Substitutions in a minibinder against the ascorbate-specific PTS EIIA component

A histidine sits on a loop in this site, between a hydrophobic patch and a more polar rim. It belongs to the target, the EIIA component of the ascorbate-specific phosphotransferase system (PTS) from Bacillota.

Target sequence: MQKLVSLDDIELNVSAADWQDAVIKSGTILLNNGYVTREYVNAMVQTVKNLGPYIVVAPGLAMPHARSTNGVIKSGISIMTLSQPVEFGNESNDPVYLLIGLAGSNDDLHLKIMQAIATIFEDDRMLERITACDRREMVARIFNDVEVEE

Starting binder, 94 residues: NRRAYFKRGVAAIRRKLDRLIRAYMENKDEPVSIKRALLAFLALVLAENYLDELGDSDAEIAAELEQIIDEAFELIDALLELLEEQEEERRRRQ

That histidine is H65, and the binder lays its second helix across it. The early turns of the helix cover target V57, M63, M114, I117 and F121, while the later turns reach target R67, S68 and N106. The binder's third helix runs alongside, touching target L51 and Y54.

The structures and every change in binding described here come from calculation, not from experiment. Each trial is compared with the template, the best design up to that point, which is initially the starting binder. Substitutions always refer to the binder.

1. F41L and E48H, both in helix 2, together reduce predicted binding. Binder F41 lies against target Y54, V57, M63 and H65, whereas leucine reaches only V57 and M63. Binder E48 hydrogen-bonds to target H65 and rests on R67, but histidine finds no lasting partner. Both substitutions give up contact with H65, so the loss cannot be assigned to either alone.

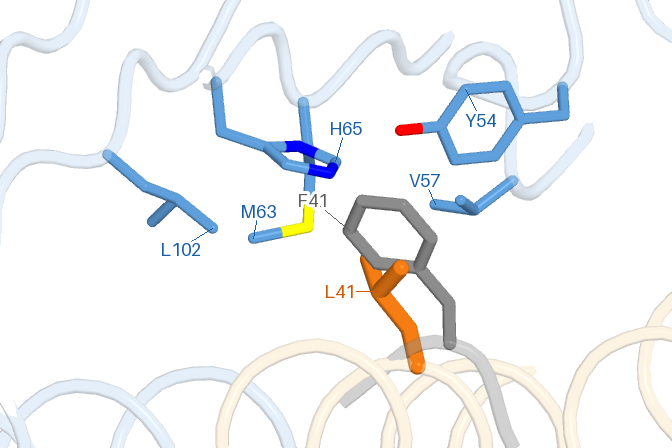
F41L is shown with the old side chain in gray, the new one in orange, and target Y54, V57, M63, H65 and L102 in blue. Here and below, any dashes link polar atoms that lie close in one sampled model; the text goes by what most predictions agree on, which may be fewer bonds.

2. F41D on its own is predicted to bind worse. Of the ring's target partners, aspartate keeps only V57, and the hydrogen bond from binder E48 to target H65 also goes. The likely cost is twofold: less hydrophobic surface is covered, and a carboxylate sits among largely nonpolar neighbours.

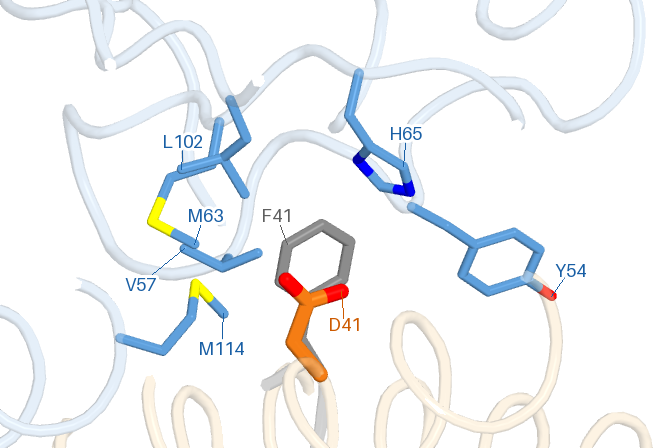
F41D is shown with target Y54, V57, M63 and H65.

3. With K35Y, early in helix 2, the modelled interaction gets much weaker. The lysine lies along target F121 and E122 and forms a salt bridge with D124. Tyrosine cannot supply a positive charge to this acidic edge, which may be the problem, but the variant's placement on the target is too uncertain for its contacts to be read.

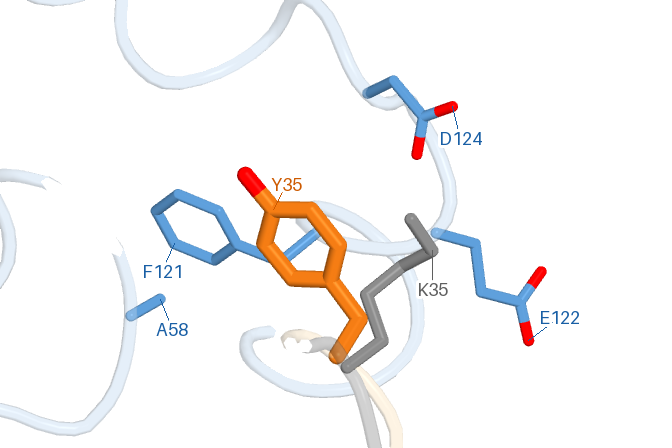
K35Y appears beside target A58, F121, E122 and D124.

4. E48D leaves predicted binding essentially unchanged. The shorter acid gives up the hydrogen bond to target H65 and forms a salt bridge with R67. Nearby, binder N49 replaces D52 in bonding to the backbone of target S68. These polar exchanges seem to balance, and the template keeps E48.

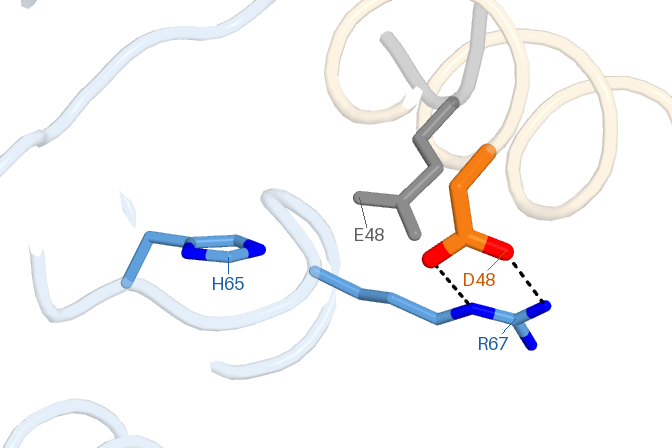
E48D is drawn with target H65 and R67.

5. F41I with Y50S, both in helix 2, is strongly disfavored by the calculation. In the template, F41 covers the patch around target V57 and M63, and binder Y50 rests on target N106. No reliable arrangement of the complex emerges for the variant. Removing both rings plausibly costs too much packing, although their separate shares are unknown.

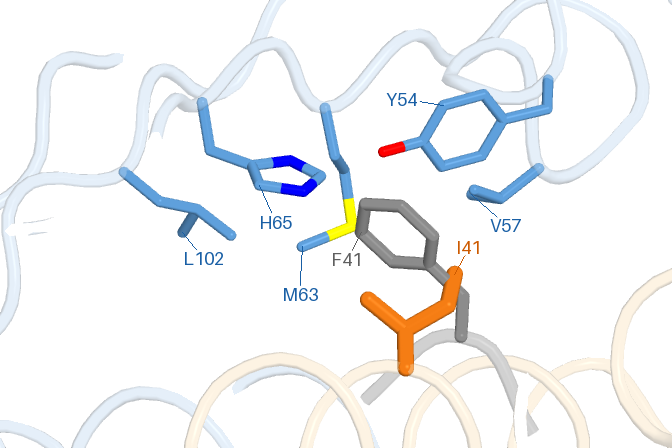
F41I is shown among target Y54, V57, M63, H65 and L102.

6. L42F, in the middle of helix 2, is predicted to bind more tightly. Leucine touches target M114 and A118; phenylalanine keeps M114 and trades A118 for M63 and I117. Flexible methionine side chains pack well against aromatic rings, and the larger residue probably fills this hydrophobic patch more completely. L42F enters the template.

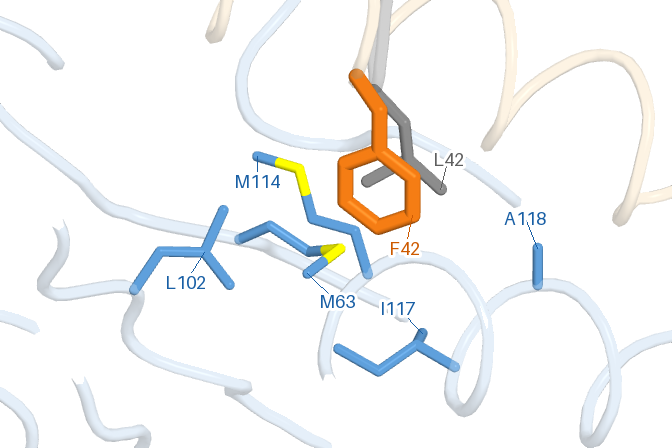
L42F appears with target M63, M114, I117 and A118.

7. F73L, in helix 3, makes no appreciable difference to predicted binding. Leucine stays on target Y54 but loses target L51, while binder L80 picks up target V57. The full ring seems dispensable on this flank, but the template retains F73.

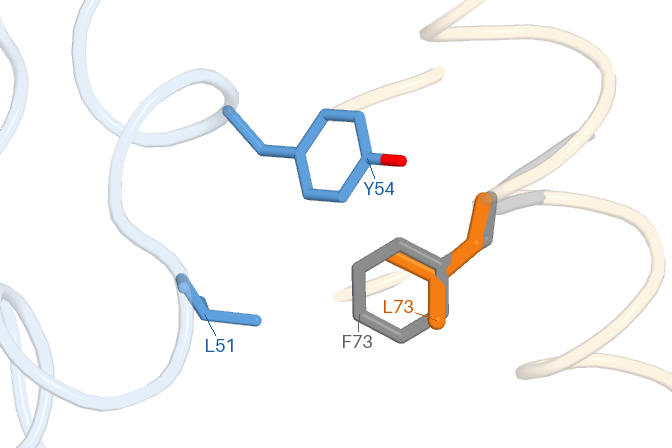
F73L is drawn beside target L51 and Y54.

8. N49F in helix 2 and L80F in helix 3 leave the modelled interaction about as strong as before. Binder N49 hydrogen-bonds to target N106 and the backbones of S68 and G104; phenylalanine instead lies against S68, G104 and H110. Binder F80 keeps the leucine's contact with target Y54 and adds a backbone hydrogen bond to S92. New packing may offset the lost polar bonds, and neither substitution is kept.

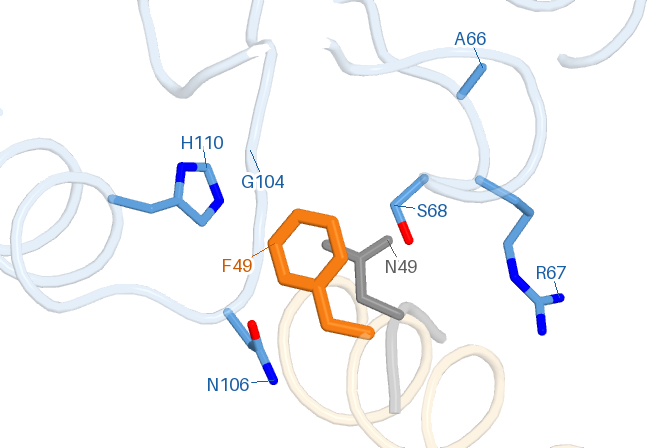
N49F is shown with target S68, G104, N106 and H110.

9. F73N is predicted to bind about as well as the template. As with leucine here, contact with target Y54 survives, target L51 is lost, and binder L80 gains target V57. That a small polar residue also serves suggests this position contributes little. F73 stays.

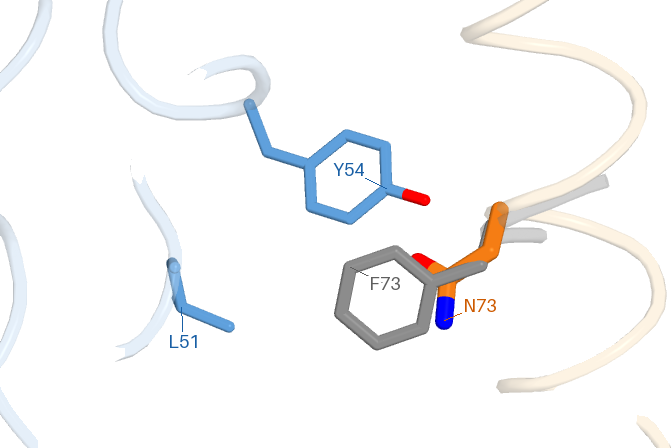
F73N appears next to target L51 and Y54.

10. E84D, late in helix 3, is neither favored nor disfavored by the calculation. Glutamate rests against target S92, and aspartate hydrogen-bonds to it. Binder D77 also gains a bond to target Y54, while binder N49 loses its bond to the target S68 backbone. Hydrogen bonds at the rim compete with water, which may explain the small net effect. The template is unchanged.

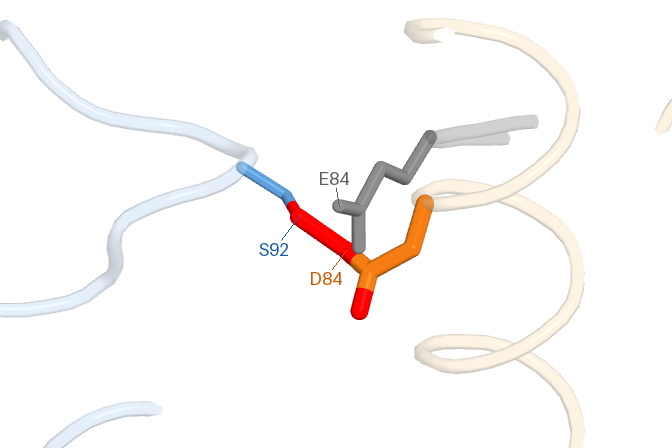
E84D is drawn with target S92.

11. Predicted binding is reduced by L46R in helix 2 together with E64R in helix 3. Arginine at 46 still lies on target L111 and M114, but loses the leucine's packing and backbone hydrogen bond with N106. Binder N49 loses its bond to target N106 too, and binder F73 leaves the target. Position 64 makes no persistent contact in either form, so L46R is the likelier cause, though the pairing leaves that unproven.

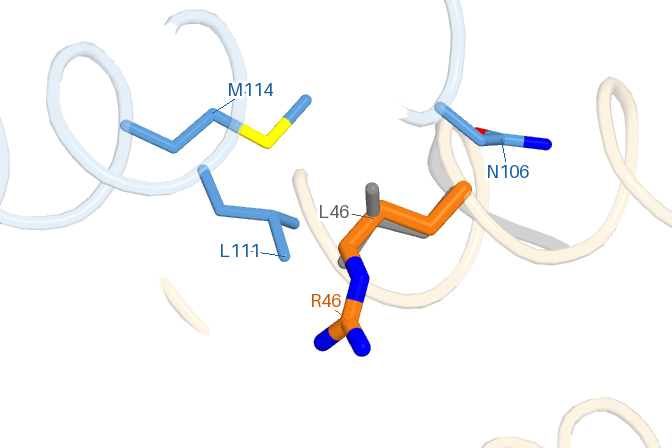
L46R is shown beside target N106, L111 and M114.

12. E48Q improves predicted binding. In the current template the glutamate simply rests on target R67, and glutamine does the same, so the local contacts do not explain the gain. Elsewhere, binder F41 gains target Y54 and I55 and binder L44 gains Y54, while binder L38 and L46 lose some packing. The neutral amide may let the helix settle a little differently. E48Q joins L42F in the template.

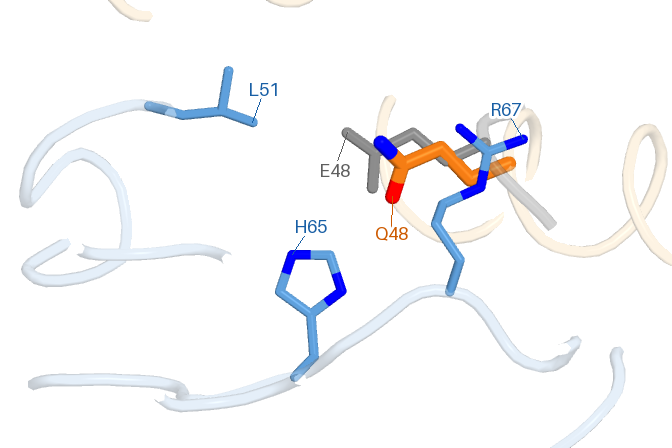
E48Q appears with target L51, H65 and R67.

13. F42R is predicted to bind far more weakly. Arginine keeps target M114 and hydrogen-bonds to the backbone of L111, but abandons M63 and I117. Binder F41 and L44 also come away from target Y54. A backbone hydrogen bond is probably poor compensation for placing a charge in the hydrophobic patch that the ring filled.

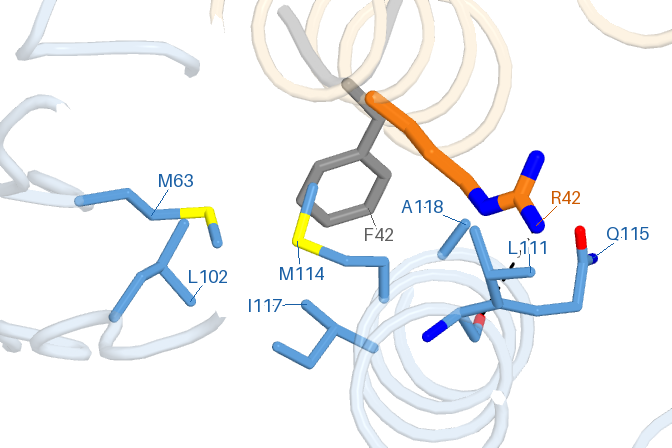
F42R is drawn among target M63, L111, M114 and I117.

14. The modelled interaction gets weaker with F41V. The ring in this template spans target Y54, I55, V57, M63 and H65, and valine reaches only V57. Being nonpolar is apparently not enough here: the position seems to need a broad side chain, which also fits the earlier leucine, aspartate and isoleucine variants.

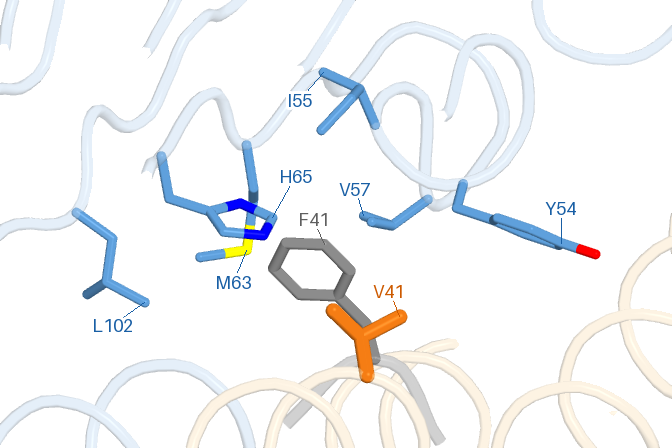
F41V is shown with target Y54, I55, V57, M63 and H65.

15. With A37L, in helix 2, predicted binding stays about level. Alanine only grazes target V57, whereas leucine sits against A58. Binder L83 gains target P59, but binder F41 loses target I55. There seems to be room for the extra bulk without any reward for it, and the template keeps A37.

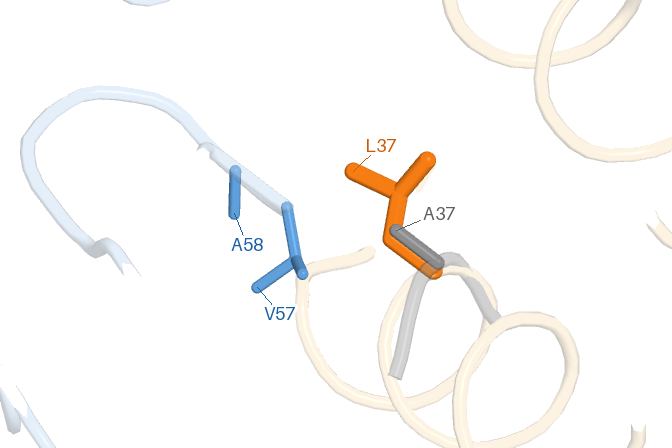
A37L appears beside target V57 and A58.

16. D52G, late in helix 2, and L80N in helix 3 are together favored by the calculation. Binder D52 forms a salt bridge with target R67, hydrogen-bonds to S68 and touches T69; glycine merely brushes R67 and T69. At position 80, a backbone hydrogen bond to target S92 gives way to packing on S92 and a hydrogen bond to N93. Binder L46 also regains target N106 and L111, and binder N49 bonds to the target S68 backbone. Asparagine may suit this polar loop, and the aspartate's bonds may have been worth less than they looked, but the effects are not separated. Both enter the template.

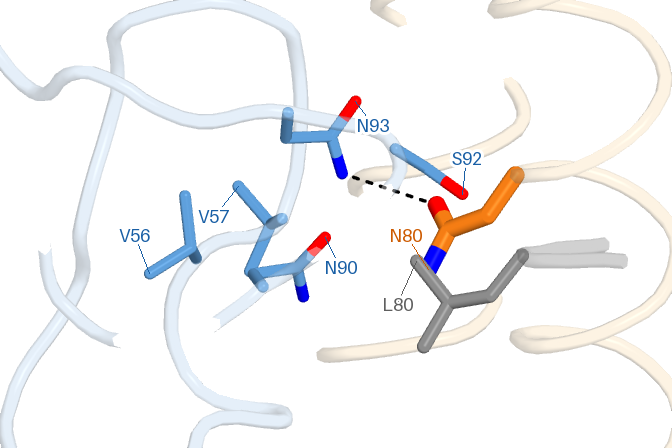
L80N is drawn with target V57, N90, S92 and N93.

17. L46E in helix 2 with D70E in helix 3 leaves predicted binding much the same. Glutamate at 46 preserves the leucine's contacts with target N106, L111 and M114, including the backbone hydrogen bond, and position 70 has no consistent partner either way. Set beside L46R, this suggests that keeping N106 engaged matters more than having a strictly nonpolar side chain. Neither substitution is carried forward.

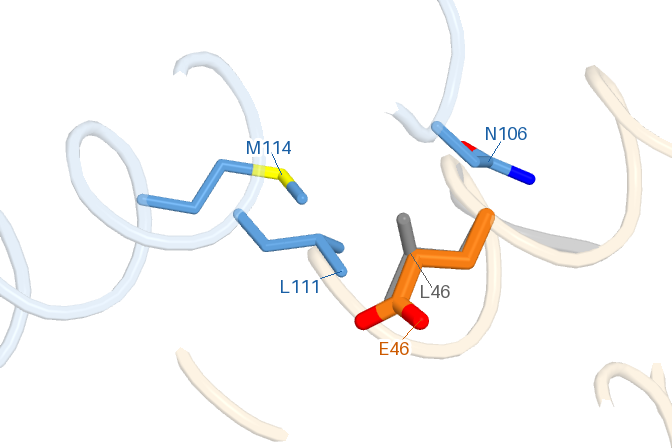
L46E is shown with target N106, L111 and M114.

The best design overall comes from trial 16. It carries L42F, E48Q, D52G and L80N, and is predicted to bind far better than the starting binder.

Final sequence: NRRAYFKRGVAAIRRKLDRLIRAYMENKDEPVSIKRALLAFFALVLAQNYLGELGDSDAEIAAELEQIIDEAFELIDALNELLEEQEEERRRRQ

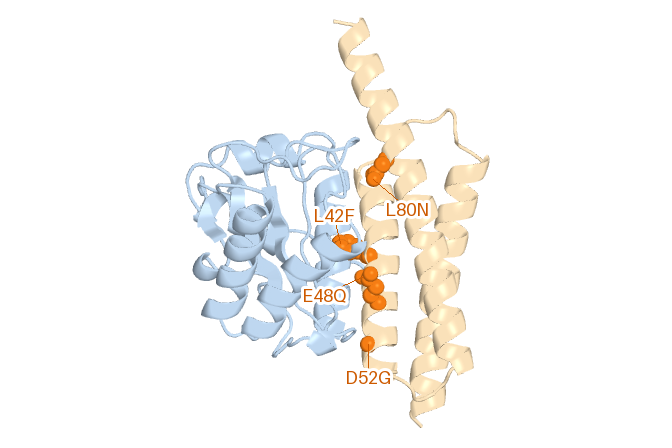
The final complex is shown with the target in pale blue, the binder in pale orange, and the side chains that differ from the start as orange spheres.

Against this target, the predictions favor a helix with neighbouring aromatic residues at its centre: binder F41 across target Y54, I55, V57, M63 and H65, and binder F42 against target M63, M114 and I117. Binder I34, L38, L39, L44 and V45 extend that nonpolar face, though no trial varies them. At binder position 35, lysine is strongly preferred to tyrosine, probably because it can pair with target D124 or, in the final design, E122.

Around the rim, the calculation favors neutral glutamine at binder position 48, and glycine at 52 in combination with asparagine at 80. A salt bridge to target R67 appears unnecessary. Binder position 46 accepts leucine or glutamate, both of which keep target N106 in contact, and positions 37, 49, 73 and 84 tolerate the alternatives tried. The predictions argue against a smaller or charged residue at 41, arginine at 42, tyrosine in place of the lysine at 35 and, less certainly, arginine at 46.